Biochemist: The target is an SH3b domain-containing protein from Microbacterium, possibly just one domain of it.

Target sequence: MVPSVPDATTVDPAYQLQANLVVTAYKICTGLNGYRTKLGALPESLTVSDDGRISGPGGTLSVVLPAYMRISYVPNAPDGTAYVTVADSESGMAMSCVKSGEQGWIANN

Starting minibinder sequence: NLAGFSPEDKIIIVFYLLRQGESEEIIKRVKSILKSISKKDIEETKEDAKKNLNLNDPEIWKIIEELIQ

Structure prediction before any mutation:
């Protein structure tokens, strides 16, 4: 399921989980932009430590992945794009970022 | 509202919502979030968000600034 804006405008537990996912995914994606800027390339792989640190070969992102979230990272899809998918195992929601050329990562649905 | 989120995190959420569109429901949600951030905190967060988080779409900042007046 691709996460969306909740139908209700009120605060509820499901909205809190979606908000956590959005913020976490965005910080991962902006962190990957920072990694690319500093090191000249996206990492070939990402490793998540037991305490949630997300690292590539050249360094660790500043965002920490909550224990109930998982990431999937595709640095070089066949069309030359890169994807990060962040999934929340408690809600079943997921959010992806797509790297588009030189503009960096853009979080989308 | 979004207890436990920093002003920076709330601005991330606002950008995410406004990228979905500007429906009445979205704008109502965005207003609610923005009311939970002081104008001072929004101004102090703006330059960091543009620079370090790539939250630099000028049309979205125009909407935010109109909504906090």
């Amino acid at each position: 399921m691709v996460p969306s804006v909740p139908d209700a405008t009120t605060v509820d537990p499901a909205y809190q989980l979606q908000a956590n996912l959005v913020v976490t995914a965005y910080k991962i994606c902006t962190g990957l932009n920072g990694y690319r800027t500093k090191l000249g390339a996206l990492p070939e792989s990402l490793t998540v430590s037991d305490d949630g640190r997300i690292s590539g070969p050249g360094g660790t992102l500043s965002v920490v992945l909550p224990a109930y979230m998982r990431i999937s990272y595709v640095p070089n899809a066949p069309d030359g794009t890169a994807y990060v998918t962040v999934a929340d195992s408690e809600s079943g929601m997921a959010m992806s970022c797509v790297k588009s050329g030189e503009q960096g990562w853009i979080a989308n649905n | 509202n979004l207890a436990g989120f920093s002003p920076e995190d709330k601005i991330i959420i606002v950008f995410y919502l406004l990228r979905q569109g500007e429906s009445e429901e979205i704008i109502k949600r965005v207003k609610s979030i923005l009311k939970s951030i002081s104008k001072k905190d929004i101004e102090e967060t703006k330059e960091d968000a543009k620079k370090n988080l790539n939250l630099n779409d000028p049309e979205i900042w125009k909407i935010i600034e109109e909504l906090i007046q």

Structural biologist: All the structures and binding effects here come from computer prediction, with none measured at the bench.

Biochemist: Is the predicted effect of the binder mutation N1S on affinity positive, negative, or null?

Structural biologist: Essentially null. At the tip of the binder's N-terminal loop, Asn1 rests against target Val11, whereas serine makes a backbone hydrogen bond to target Gln16. The exchange seems even, and the starting design remains our template, the best so far.

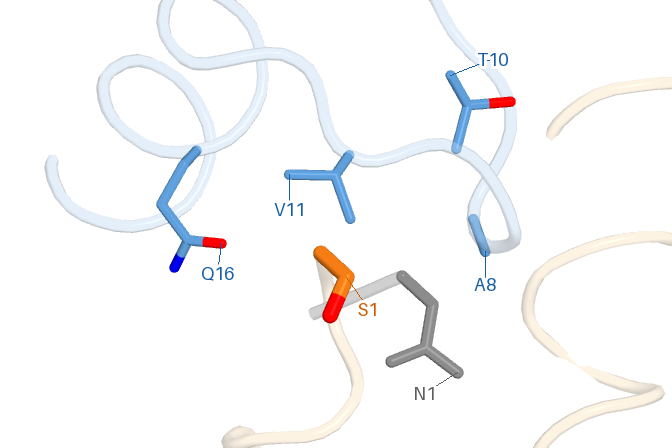
N1S near target Ala8, Thr10, Val11 and Gln16, with the old side chain gray, the new one orange and target residues blue. Here and below, any dashes link polar atoms that lie close in one sampled model; the description keeps to bonds found in a majority of the models.

Biochemist: Does D9I together with L55V help or hurt?

Structural biologist: It hurts badly in the prediction. Binder Asp9, in helix 1, touches target Val23 and forms a salt bridge with target Lys27, while binder Leu55, in a loop, lies against target Tyr26. The mutant cannot be placed reliably. Losing the charge pair is a plausible cause, but this mutant cannot separate the two changes.

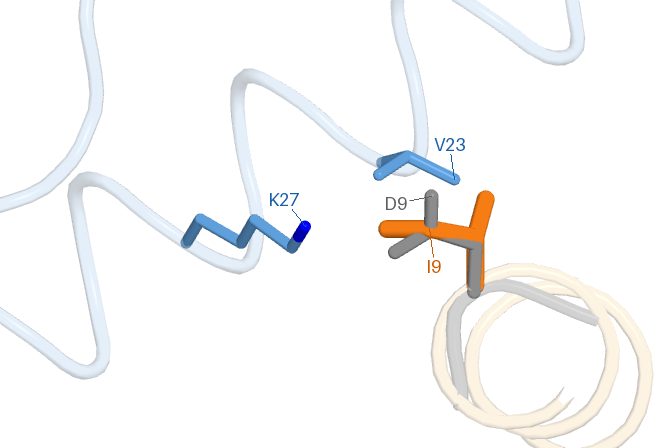
D9I laid onto the template's pose, with target Val23 and Lys27.

Biochemist: Is the F5D mutant expected to bind less well than the template?

Structural biologist: Yes, less well. Phe5, in the binder's N-terminal loop, covers target Ala19, Asn20 and Val23. Aspartate finds no lasting contact, and the binder shifts. A small, charged side chain probably cannot replace the ring on this largely nonpolar helical patch.

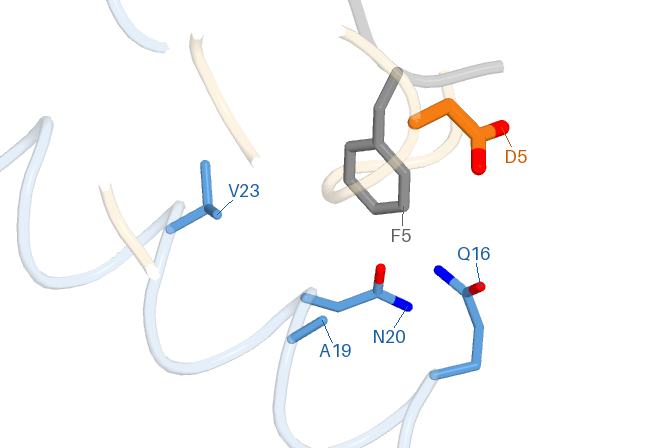
F5D with target Gln16, Ala19, Asn20 and Val23.

Biochemist: Does Y16L with L17I improve binding, or is it a liability?

Structural biologist: It's a predicted liability. Both sit in the binder's helix 1. Tyr16 packs against target Val22 and Met95, but leucine meets target Tyr26 instead. Leu17 grazes target Tyr15, a touch that isoleucine loses. The binder moves, and its Arg29 also leaves Tyr15. The missing ring may matter, though either mutation could be responsible.

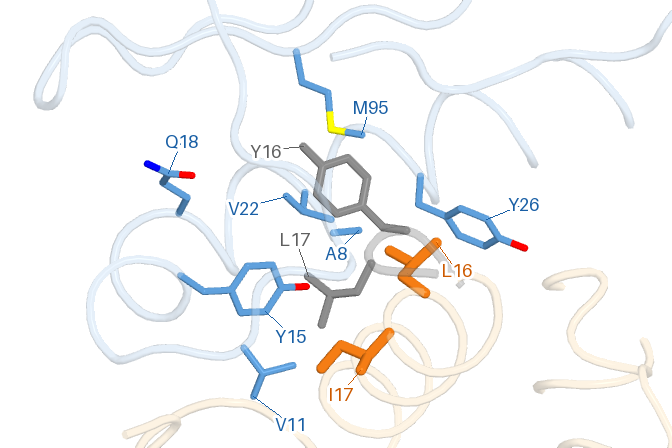
Y16L and L17I amid target Ala8, Val11, Tyr15, Gln18, Val22, Tyr26 and Met95.

Biochemist: Is the effect of K28E positive, negative, or null?

Structural biologist: Null, by the prediction. Neither lysine nor glutamate at this position in the binder's helix 2 keeps hold of the target, which may explain why reversing the charge is tolerated. Binder Arg19 gains a contact with target Trp105, to no evident benefit.

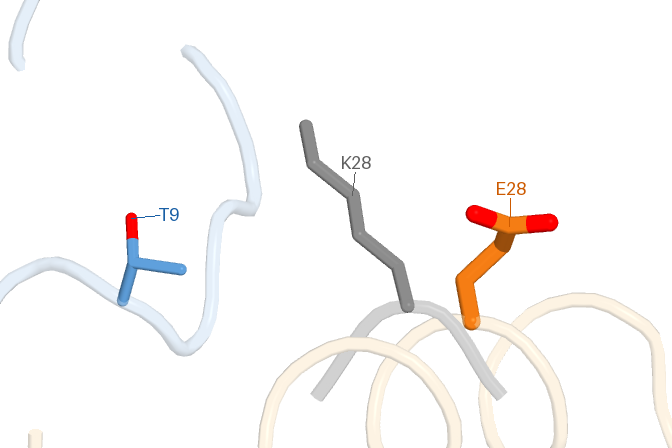
K28E with target Thr9.

Biochemist: Does D9E help or hurt?

Structural biologist: Neither, as modelled. Glutamate keeps the Val23 contact and the Lys27 salt bridge on the target, and its longer chain also lies against that lysine. Either acid appears to serve.

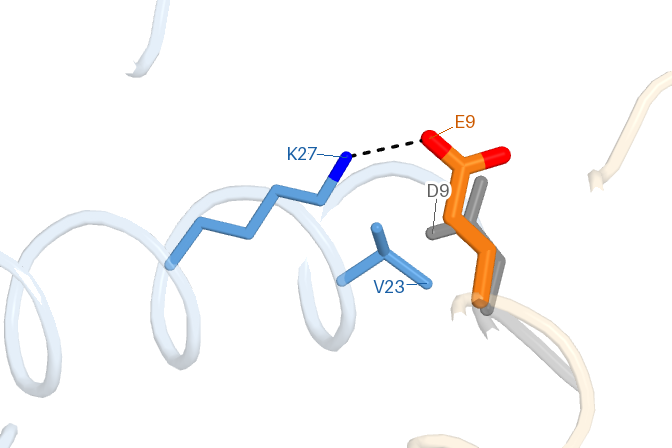
D9E beside target Val23 and Lys27.

Biochemist: Does the L2F mutant bind less well than the template?

Structural biologist: No, it is predicted to bind about as well. Leu2, in the binder's N-terminal loop, leans on target Tyr15. Phenylalanine only brushes target Gln16, and the binder repositions, so the bigger side chain seems to find no better seat.

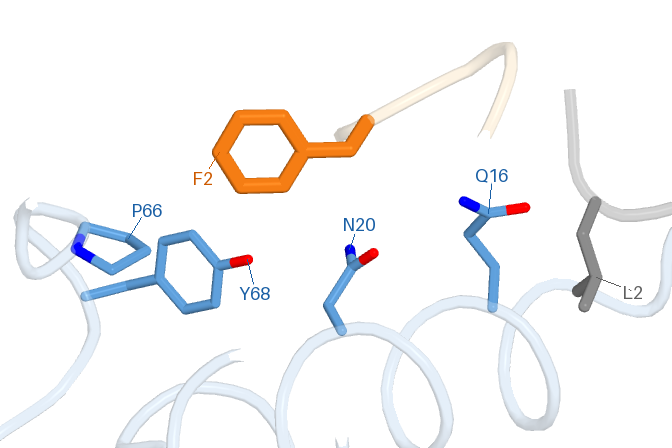
L2F with the old binder laid onto the new pose, showing target Gln16, Asn20, Pro66 and Tyr68.

Biochemist: Does L55M improve binding, or is it a liability?

Structural biologist: Neither; it's computed to be neutral. Methionine, also hydrophobic, preserves leucine's contact with target Tyr26. The pose shifts, with binder Asn52 now hydrogen bonding to target Thr30 and binder Asn54 meeting Tyr26, but extra contacts bring no clear gain.

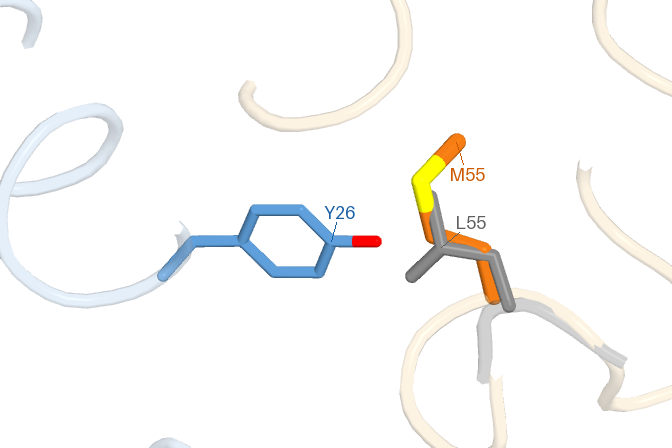
L55M against target Tyr26.

Biochemist: Is the effect of R29L plus L55K positive, negative, or null?

Structural biologist: The predicted effect is negative. In the template, Arg29 of the binder's helix 2 lies against target Tyr15, and Leu55 against target Tyr26. The mutant has no dependable docking position. Removing a charge beside one ring or adding one beside the other could be to blame.

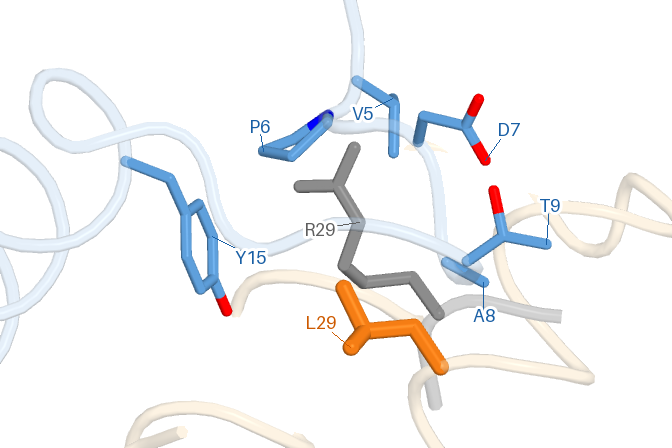
R29L with target Val5, Pro6, Asp7, Ala8, Thr9 and Tyr15.

Biochemist: Does L2Q help or hurt?

Structural biologist: Neither, according to the model. Like phenylalanine, glutamine gives up target Tyr15 and just skims target Gln16. Since aromatic and polar replacements both pass, binder Leu2 probably contributes little in this template.

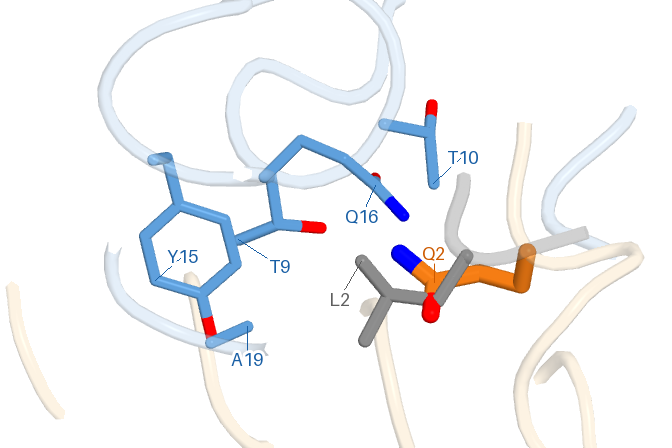
L2Q near target Thr9, Thr10, Tyr15, Gln16 and Ala19.

Biochemist: With D9I alone, does the mutant bind less well than the template?

Structural biologist: Yes, far less well in the prediction, and again its placement is uncertain. So D9I is damaging enough without L55V. Isoleucine cannot pair with target Lys27, whereas the tolerated glutamate can, which suggests that the negative charge is what counts.

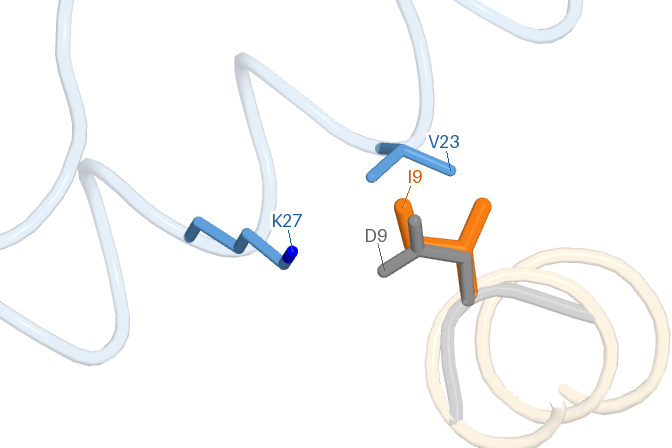
D9I alone, laid onto the template's pose, with target Val23 and Lys27.

Biochemist: Does Y16K improve binding, or is it a liability?

Structural biologist: It's a liability, as computed, and no trustworthy binding mode emerges. The binder's tyrosine offers a broad ring to target Val22 and Met95. A slender, charged lysine is presumably a poor match for those hydrophobic side chains.

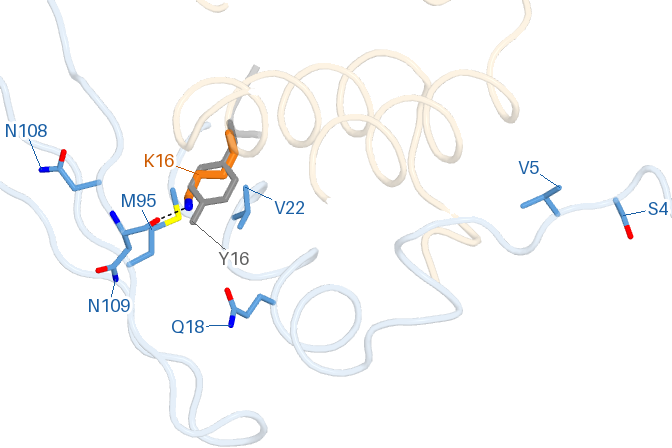
Y16K among target Ser4, Val5, Gln18, Val22, Met95, Asn108 and Asn109.

Biochemist: Is the predicted effect of K28L positive, negative, or null?

Structural biologist: Null. Leucine, like lysine and glutamate, has no persistent contact with the target. Binder position 28 seems indifferent to both charge and hydrophobicity.

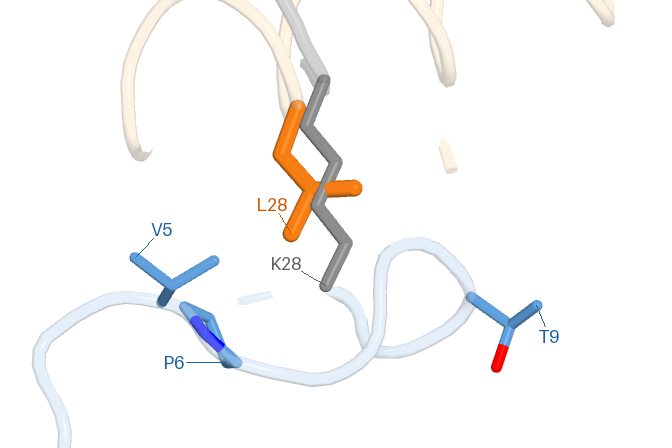
K28L with target Val5, Pro6 and Thr9.

Biochemist: Does I13V help or hurt?

Structural biologist: It helps greatly in the prediction, and this mutant becomes the template. Ile13, in the binder's helix 1, touches target Ala19 and Val23. Valine keeps only Ala19, which binder Leu2 now reaches too. Trimming one carbon may let the binder settle more comfortably against the target helix, though the contacts hardly explain so large a gain.

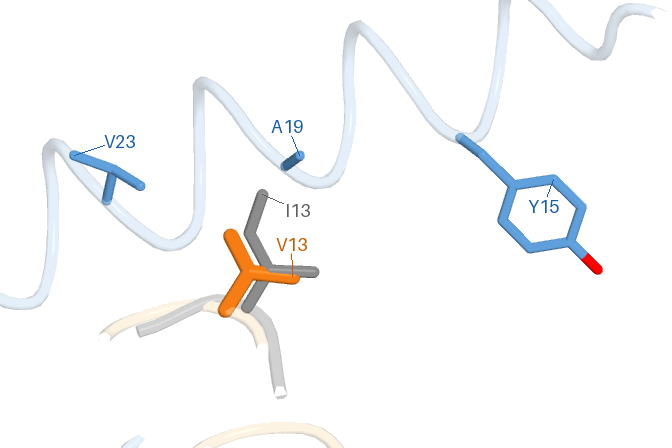
I13V facing target Tyr15, Ala19 and Val23.

Biochemist: Does the mutant with A3K and N54E bind less well than this template?

Structural biologist: Yes, its predicted binding is weaker. Both are binder loop positions. Ala3 grazes target Gln16, and lysine adds only a faint touch on target Val11. Asn54 brushes target Tyr26, Asn33 and Gln103, none of which glutamate holds.

Nearby, binder Leu53 swaps its backbone hydrogen bond to Tyr26 for packing, and binder Leu55 leaves that ring for a backbone hydrogen bond to Gln103. Binder Ile12 also loses its contact with target Lys27. That rearrangement may be the cost, but I can't assign it to either mutation.

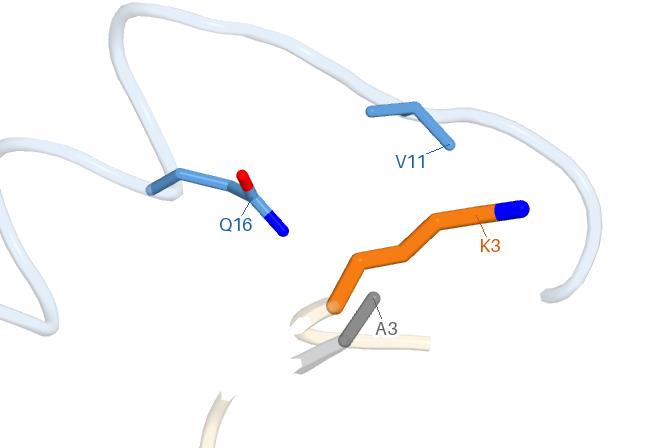
A3K beside target Val11 and Gln16.

Biochemist: Does F5Y with R29L improve binding, or is it a liability?

Structural biologist: It's a severe liability in the model. Tyrosine keeps Phe5's contacts with target Ala19 and Val23, and hydrogen bonds to target Asn20, including its backbone. However, Leu29 loses arginine's hold on target Tyr15, and binder Leu2 slips off Ala19. Both mutants containing R29L fare worse, which casts suspicion on it, but it never appears alone.

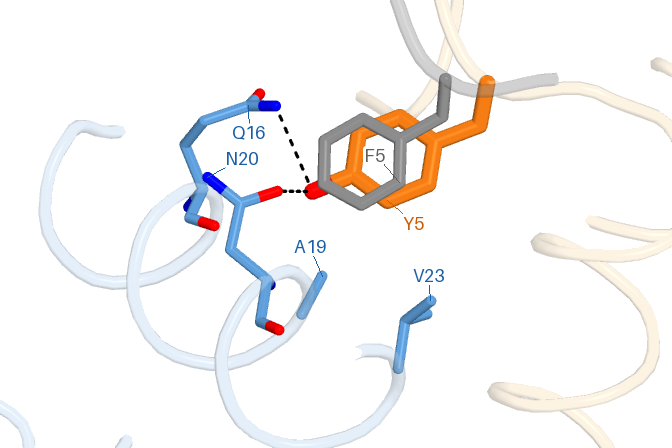
F5Y with target Gln16, Ala19, Asn20 and Val23.

Biochemist: Is the effect of S6P with Y16W positive, negative, or null?

Structural biologist: Positive, the model says, so both mutations join the template. Binder position 6, in the N-terminal loop, has no stable target contact as serine or proline. In the I13V template, Tyr16 meets target Val22, Met95 and Ile106 and hydrogen bonds to target Asn108. Tryptophan retains Val22 and Met95, gives up the others and adds target Gln18. The larger ring may cover this patch better, or proline may stiffen the loop; their shares are unknown.

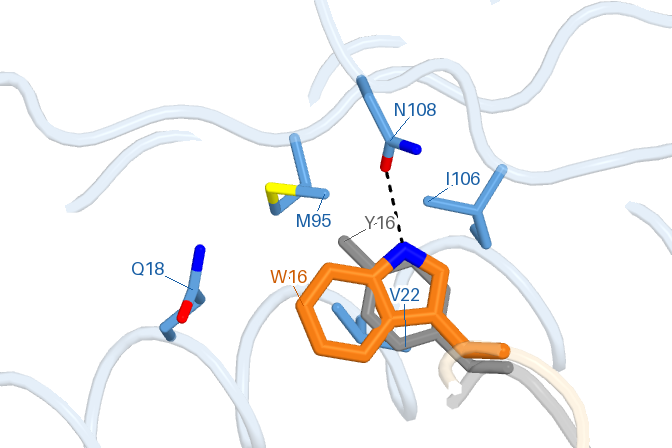
Y16W with target Gln18, Val22, Met95, Ile106 and Asn108.

Biochemist: Which design comes out best overall?

Structural biologist: The one carrying S6P, I13V and Y16W. Its predicted binding is far better than the starting design's, and its interface is modelled with confidence.

Final sequence: NLAGFPPEDKIIVVFWLLRQGESEEIIKRVKSILKSISKKDIEETKEDAKKNLNLNDPEIWKIIEELIQ

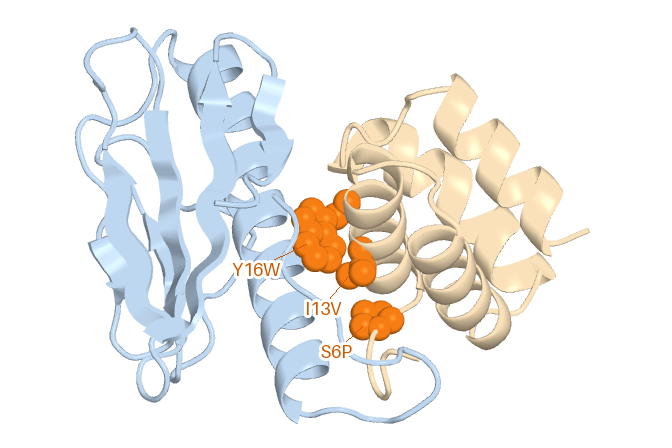
The whole final complex, with the target pale blue, the binder pale orange and side chains that differ from the start as orange spheres.

Biochemist: What does this target want from a binder?

Structural biologist: The predictions favor hydrophobic cover along the target helix from Tyr15 to Lys27, with an acid facing that lysine. Binder position 9 accepts aspartate or glutamate, and binder Glu8 also pairs with Lys27 in the final design. Binder Phe5 covers target Ala19, Asn20 and Val23, while binder Ile12 spans target Val23, Tyr26 and Lys27. At binder position 13, valine is preferred to the bulkier isoleucine, and position 16 appears to want an aromatic ring against target Val22 and Met95.

At the edges, the predictions support keeping binder Arg29 on target Tyr15, though that evidence comes from paired mutations. Target Tyr26 is served by a backbone hydrogen bond from binder Leu53 and by leucine or methionine at binder position 55. Binder positions 1, 2 and 28 look tolerant in the starting design.

The models argue against losing the acid at binder position 9, putting charged residues in place of the rings at 5 and 16, or assuming that added contacts mean tighter binding.